Mutating a nanobody against a SleB domain-containing cell wall hydrolase

A histidine on a surface loop marks this site on the target, a cell wall hydrolase SleB domain-containing protein from Actinomycetes. The binder is a 117-residue nanobody. All structures and binding effects described here are computed, and none has been measured.

Target sequence: MQPSIGRIVHYVSHGTPGGEYTQECRAAIITELTSDPNHPNQVGLAVLNPTGIHLNRAVPYNNGDGQPGHPSCPDAQSHGQPFRYCGCGWTEPTPVGGTWHWPERT

Starting nanobody: QVQLQESGGGLVQPGGSLRLSCAASGSTSYTNVMGWYRQAPGKQREPVAISFSPDYTHYAEPVKGRFTISRDNAQNKVYLQMNSLKPEDTAVYYCWLQPSGGHDNSWGQGTQVTVSS

Predicted starting complex, target first:
């Protein structure tokens, strides 16, 4: 599924280290497509927050599913605690701040 | 990797002003959330001012009207103008950055601000 101007998507807001702001799923509208072949799923968004509309550019895609690591990674038992990502390619299956994803189907 | 370099801390009398600066390097291709935290002795680190975007900022209640955060997105810099300083503003001030789509928060080493007569 490819992004297009005017599509309604979800944006994961940034959370702060002390929890003063938490990561939240926000509605957003695609306002800009990328021409950068190294980042084919980056988009510009109008993000609809409860307190206002905020424009964000160059927002990367992340559906929160994470990435598998190398099968033989020597640090595999540390994936998730304390590592949230690893040089072997593994990333935690969790929401990532400052990213967009397709709305869930229900 | 993002590295943060802070400057502008120091000793100032009550009612005085300081301007803190922070430069981010190592990841210049994304718009980042940037801000300032502080930690006084015996207290937890707390937010002071956070720029989520150029038009979306948060200020802690004790500093509203006295502190102003600003940023230079082209150079990945953030500033904190601190006016009407009070002794209770004495703390180590930390620059903070969270990249869009990244996993790590980045912290500066901290700069001491002391407000004392």
């Amino acid at each position: 599924m490819q992004p297009s101007i005017g599509r309604i998507v979800h944006y994961v807001s940034h959370g702060t280290p002390g929890g003063e702001y938490t990561q939240e799923c926000r509605a957003a509208i695609i306002t800009e497509l990328t021409s950068d072949p190294n980042h084919p799923n980056q988009v510009g968004l109008a993000v609809l927050n409860p307190t206002g509309i905020h424009l964000n550019r160059a927002v990367p895609y992340n559906n929160g599913d994470g990435q598998p690591g190398h099968p033989s990674c020597p640090d595999a038992q540390s994936h998730g605690q304390p590592f949230r990502y690893c040089g072997c390619g593994w990333t935690e299956p969790t929401p990532v701040g400052g990213t967009w994803h397709w709305p869930e189907r229900t | 990797q993002v590295q943060l370099q802070e400057s502008g801390g120091g000793l100032v009398q009550p009612g005085g002003s300081l301007r803190l600066s922070c430069a981010a390097s190592g990841s210049t291709s994304y718009t980042n959330v940037m801000g300032w935290y502080r930690q006084a002795p015996g207290k937890q680190r707390e937010p002071v001012a956070i720029s989520f975007s150029p038009d979306y900022t948060h200020y802690a209640e004790p500093v509203k009207g006295r502190f102003t955060i600003s940023r230079d997105n082209a150079q990945n810099k953030v500033y904190l103008q601190m006016n009407s300083l009070k002794p209770e503003d004495t703390a180590v001030y930390y620059c903070w950055l969270q990249p869009s789509g990244g996993h790590d928060n980045s912290w500066g080493q901290g700069t001491q601000v002391t407000v004392s007569s």

Numbering runs sequentially along each chain and follows no antibody scheme. That histidine is target H14, which the binder's CDR1 and CDR3 loops both touch. CDR2 lies against target Y21 and H54, and CDR3 extends to target Y85 and G97. Every mutation is in the binder and is made on the working design, the best so far.

Design 1 is Y30->I/Y56->L. Y30 in CDR1 only grazes target A58, while Y56 in CDR2 rests against target H54. The prediction is that the pair weakens binding. No reliable pose emerges, and the loss cannot be assigned to either missing ring.

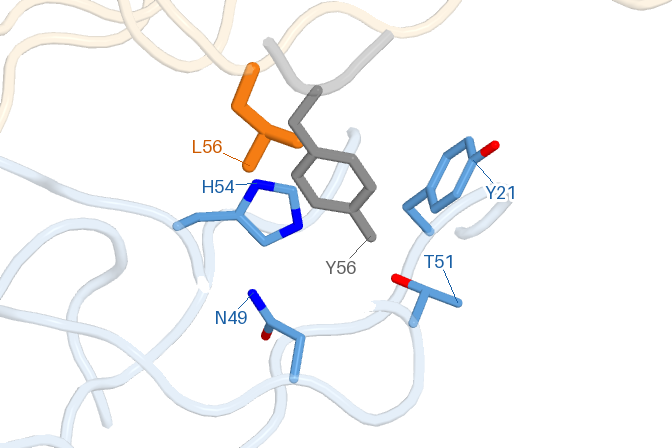
Y56->L near target Y21, N49 and H54, with the old side chain gray, the new one orange and target residues blue. In every panel, a dashed line is a polar contact in that particular model; the text goes by what most predictions agree on, which may be fewer bonds.

Design 2 is Y56->L/D104->M. Y56 touches target H54, and D104 in CDR3 lies against target Y85 and hydrogen-bonds to it. Relative to the working design, predicted affinity is lowered. The binder's placement is uncertain. Methionine is a poor substitute for a carboxylate as a hydrogen-bond acceptor, though L56 could also be responsible.

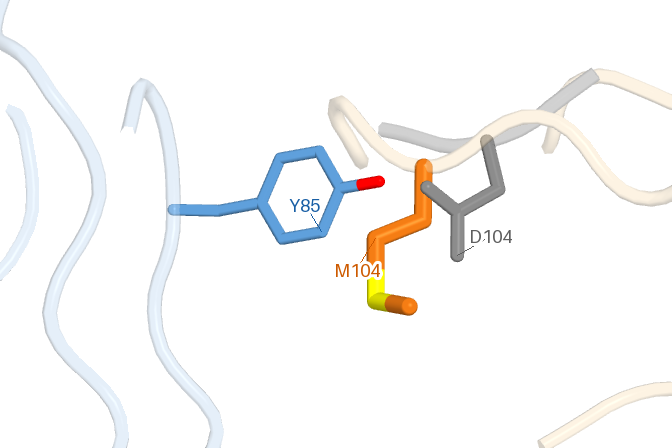
D104->M beside target Y85.

Design 3 is Y30->D/S100->L. Y30 has only its light touch on target A58, whereas S100 in CDR3 hydrogen-bonds to target H14 and sits against target G98. Swapping these in is expected to leave a weaker binder. It has no dependable pose. Leucine may be too bulky for the space serine occupies.

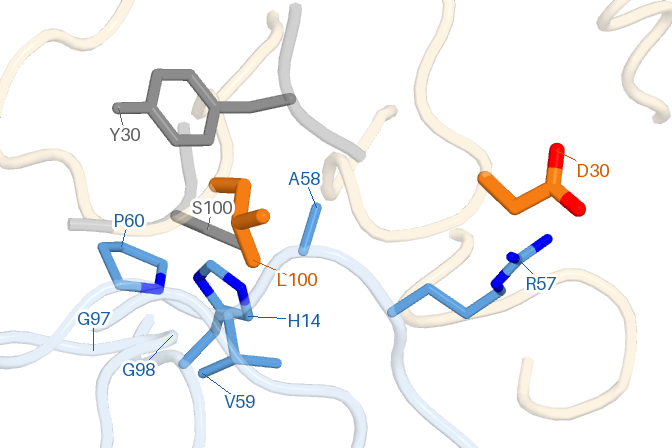
S100->L and Y30->D, with target H14, A58, P60 and G98.

Design 4 is Y56->F/S100->Y, removing hydroxyl groups from the binder's contact with target H54 and replacing the serine beside target H14 and G98. Predicted affinity goes down. The model settles on no clear complex. Since phenylalanine keeps the ring at 56, crowding at 100 is a plausible cause.

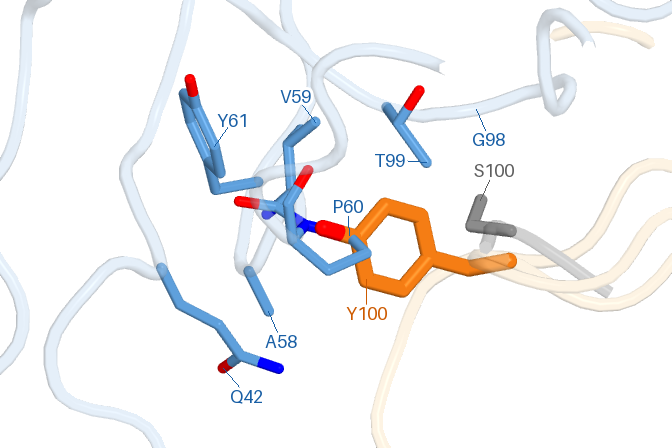
S100->Y laid onto the earlier pose, near target V59, P60 and G98.

Design 5 is F52->M/G101->Y. F52 in CDR2 leans on target T16 and Y21, and G101 in CDR3 makes a backbone-to-backbone hydrogen bond with target G97. The computed guess is that this weakens binding. The pose is unresolved. Losing a flat aromatic contact could matter, as could adding bulk where two backbones meet.

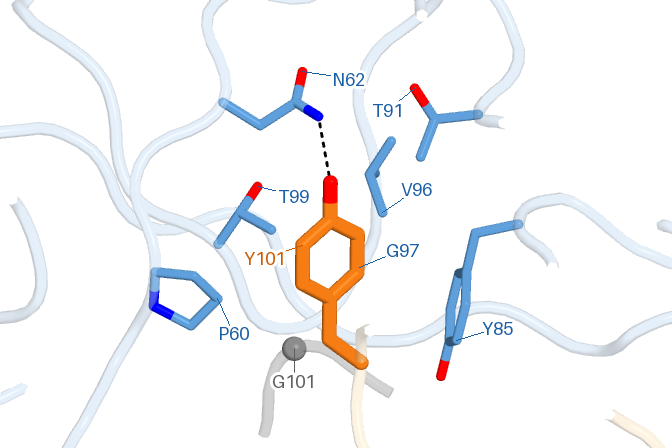
G101->Y among target P60, Y85, V96 and G97.

Design 6 is S53->N/G101->N. S53 in CDR2 just brushes target H54, and G101 pairs with the target G97 backbone. Against the working design, modelled affinity is reduced. Again there is no trustworthy pose. Asparagine can adopt some of glycine's unusual backbone angles, but it may not fit here.

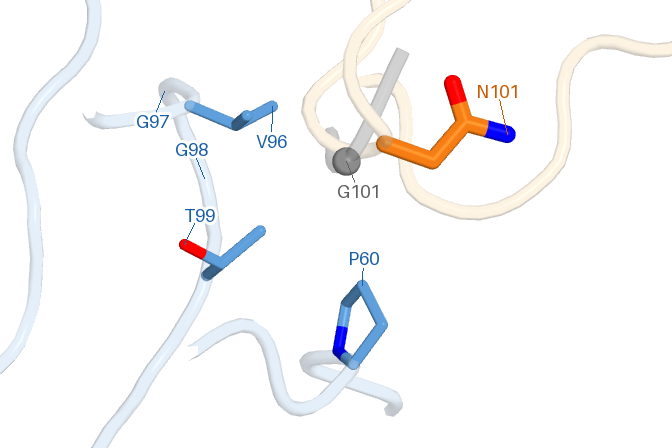
G101->N laid onto the earlier pose, beside target V96, G97 and G98.

Design 7 is D55->G/G101->K. D55 in CDR2 hydrogen-bonds to target H54, as G101 does to target G97. These swaps are predicted to give a weaker binder. Its position is uncertain. Glycine at 55 may loosen CDR2, and lysine may disturb the backbone pairing.

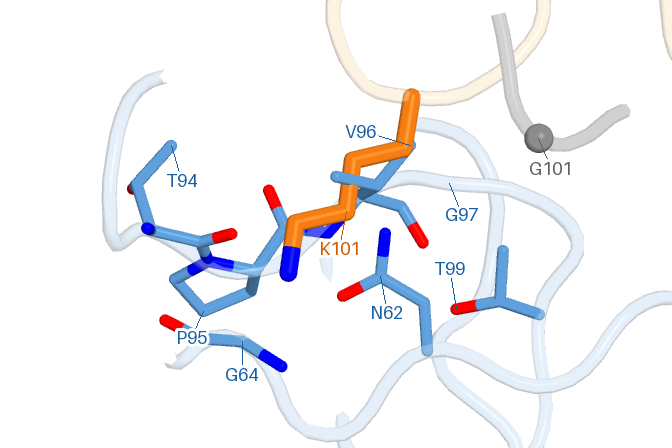
G101->K laid onto the earlier pose, near target T94, V96 and G97.

Design 8 is Y56->D/H103->R. Y56 rests on target H54, and H103 in CDR3 on target Y85. Predicted affinity goes up, and this becomes the working design. D56 still touches target H54, so that contact needs no ring. R103 forms a salt bridge with target D65, hydrogen-bonds to the backbone of target T94 and P95, and lies along target T94 and V96. Binder I50 gains target Y21, while F52 loses target T16 and D104 loses target Y85. Arginine's reach and charge probably help, but D56 may contribute too.

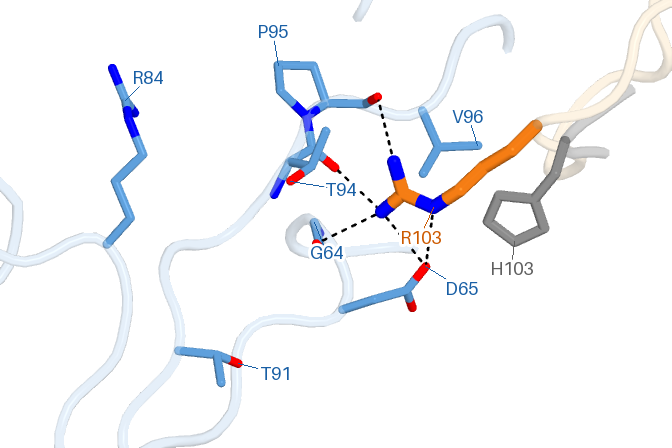
H103->R with target D65, T94, P95 and V96.

Design 9 is I50->S/D55->N/Q98->L. I50 in CDR2 touches target Y21, and D55 hydrogen-bonds to target H54. Q98 in CDR3 lies on target H14, hydrogen-bonding to it and to the target G15 backbone. The prediction is that this greatly weakens binding. No reliable pose remains. Three contact positions change together, so the cause is unclear.

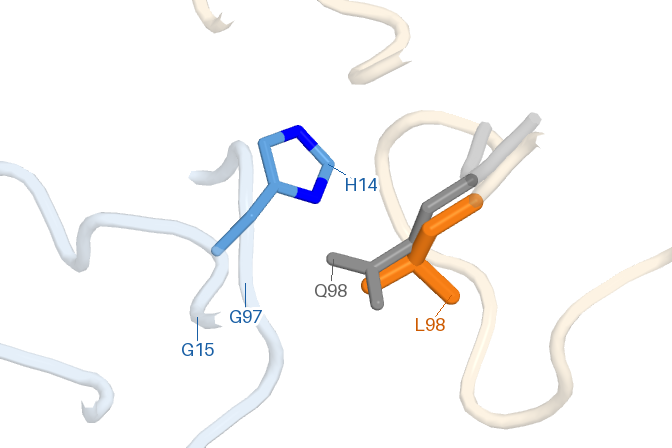
Q98->L beside target H14, G15 and G97.

Design 10 is D56->L/Q98->Y. D56 contacts target H54, and Q98 bonds to target H14 and G15. Relative to the working design, computed affinity is sharply lowered. The complex is poorly defined. Tyrosine may crowd the H14 loop, although L56 has accompanied losses before.

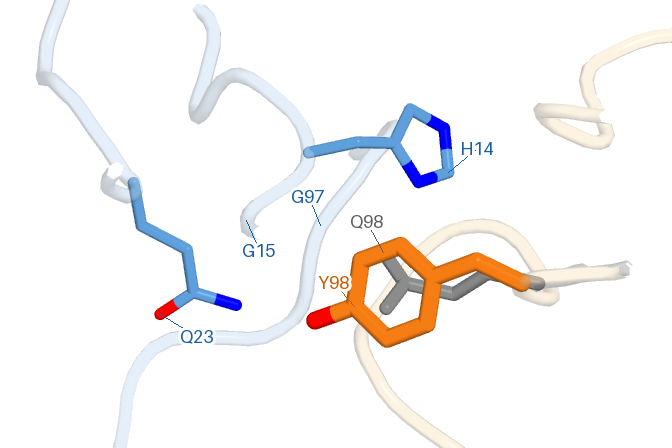
Q98->Y laid onto the earlier pose, near target H14, G15 and Q23.

Design 11 is Y30->R/S100->G/N105->S. Y30 grazes target A58, S100 bonds to target H14 and touches target P60 and G98, and N105 in CDR3 meets target P17. Swapping these in is expected to leave a much weaker binder. It has no convincing pose. Trimming both CDR3 side chains may cost packing and rigidity, while the effect of R30 is unknown.

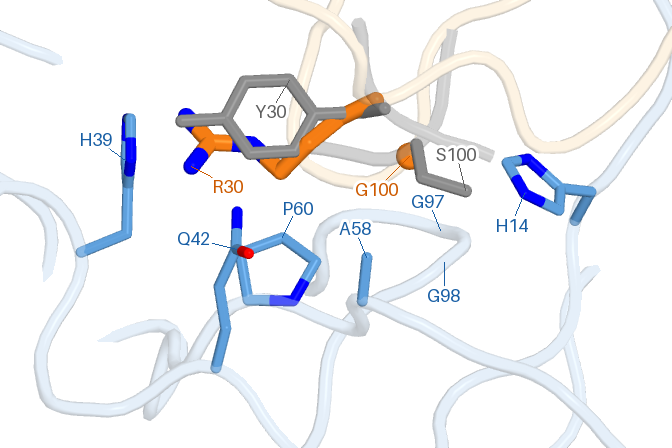
S100->G and Y30->R, with target H14, A58, P60 and G98.

Design 12 is V33->A alone, at a CDR1 position that presses on target H14. Predicted affinity rises, and the mutation is carried forward. A33 keeps that contact, F52 regains target T16, and I50 leaves target Y21. The smaller side chain probably lets the binder settle more comfortably around the histidine.

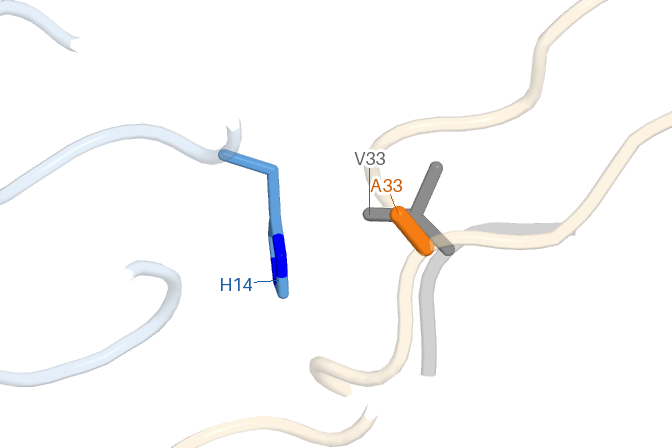
V33->A beside target H14.

Design 13 is T31->D/G101->Y. T31 in CDR1 makes a backbone hydrogen bond to target H14 and touches target N56 and V59, while G101 pairs with target G97. The computed guess is that the pair weakens binding. This time the contacts can be read. D31 hydrogen-bonds to target N56 but gives up the threonine's other contacts, and Y101 loses the G97 bond and only skims target V96. Added packing of Y30 on target A58 and R103 on target T94 apparently cannot repay the lost backbone bonds.

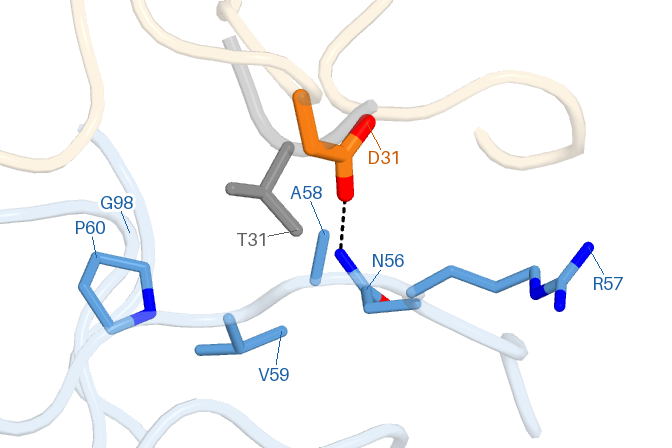
T31->D with target N56, V59 and G98.

Design 14 is S53->I/D56->S/G101->S. S53 now hydrogen-bonds to target N56, D56 touches target H54, and G101 bonds to target G97. Modelled affinity falls far below that of the working design. No dependable pose is found. Isoleucine cannot make serine's side-chain hydrogen bond, and even a small side chain may be unwelcome at 101.

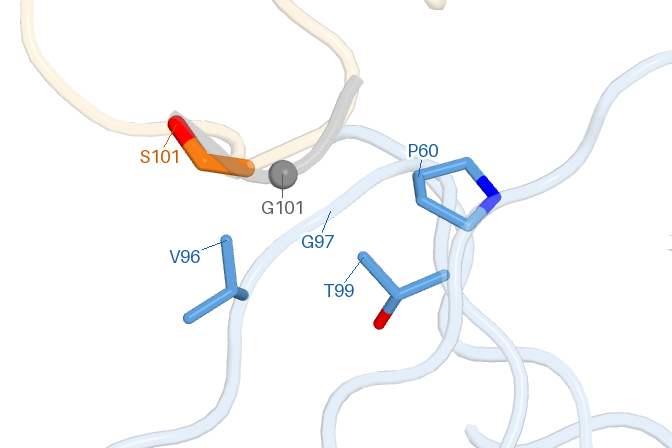
G101->S laid onto the earlier pose, near target P60, V96 and G97.

Design 15 is D55->S/H58->E/S100->A. D55 lies on target H54, bonding to it through its own backbone and also to the target L55 backbone. H58 in CDR2 rests on target Y21, and S100 on target P60 and G98. These swaps are predicted to give a stronger binder, which becomes the working design. All three new residues keep those contacts. Y30 gains target N56, and T31 now touches target G98 and hydrogen-bonds to its backbone. A closer seating of CDR1 may explain the gain, but no single mutation can be credited.

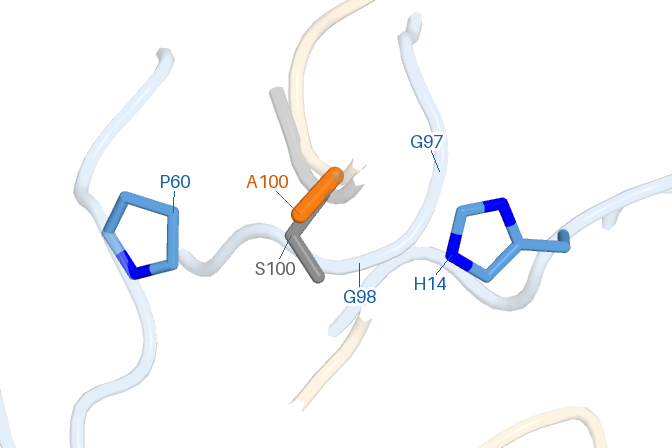
S100->A with target H14, P60 and G98.

Design 16 is N32->T/Q98->I. N32 in CDR1 barely reaches target H14, while Q98 lies on it and hydrogen-bonds to it and to target G15. Predicted affinity goes up, and both mutations are kept. T32 remains peripheral, and I98 packs on target H14 without either hydrogen bond. Y30 gains a bond to the target L55 backbone and T31 reaches target Y11, while A33 loses a backbone bond to target H14 and W96 leaves target T16. Glutamine's polar contacts therefore seem dispensable. Leucine at 98 came with different partner mutations, so isoleucine's advantage over it is unproven.

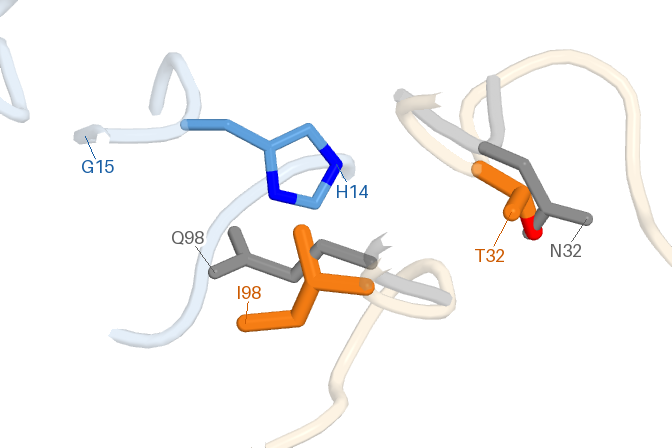
Q98->I and N32->T beside target H14 and G15.

Design 17 is A33->H alone, replacing the methyl group that touches target H14. The prediction is that it greatly weakens binding. The binder no longer has a reliable pose. With alanine ahead of both valine and histidine, limited room is the likeliest explanation.

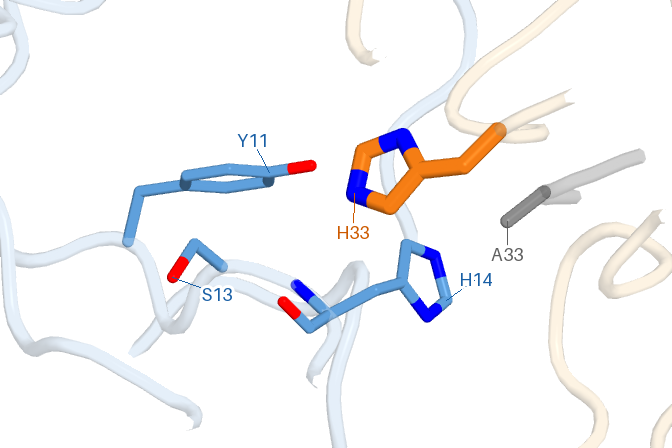
A33->H near target Y11, S13 and H14.

The best overall is design 16, with a confidently modelled interface and far better predicted binding than the start. It carries N32->T/V33->A/D55->S/Y56->D/H58->E/Q98->I/S100->A/H103->R.

Final nanobody: QVQLQESGGGLVQPGGSLRLSCAASGSTSYTTAMGWYRQAPGKQREPVAISFSPSDTEYAEPVKGRFTISRDNAQNKVYLQMNSLKPEDTAVYYCWLIPAGGRDNSWGQGTQVTVSS

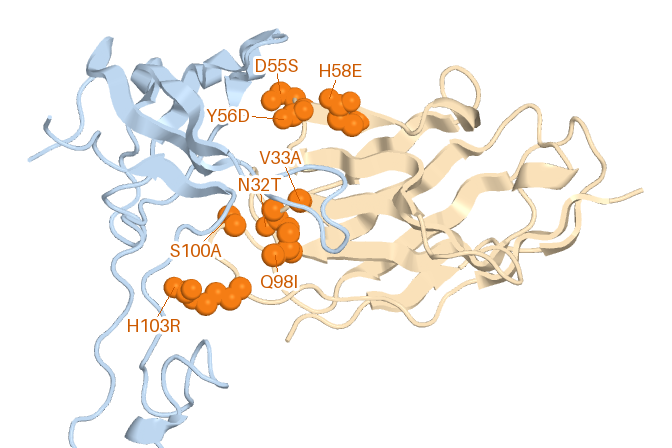
The final complex, with the target pale blue, the binder pale orange and side chains that differ from the start as orange spheres.

The predictions favor close, uncrowded packing around target H14, supplied by binder A33, F52 and I98 and backed by a backbone hydrogen bond from T31. The clearest preference is for a small residue at 33, the only position varied alone. Along target H54, L55 and N56, they favor short polar side chains at binder 53, 55 and 56, with Y30 alongside. F52 and E58 cover target Y21, while W96 and framework W107 cover target P17.

In CDR3, the predictions favor alanine at 100 against target P60 and G98, glycine at 101 to pair with target G97, and D104 to bond with target Y85, a contact restored in the final model. They also favor a long, positive hydrogen-bond donor at 103. In that model R103 lies on target V96 and bonds to the target E92 backbone, without its earlier salt bridge. What they disfavor is bulk at 33 or 100, leucine at 56 and any tested replacement of G101, though all but the first rest on designs with several mutations.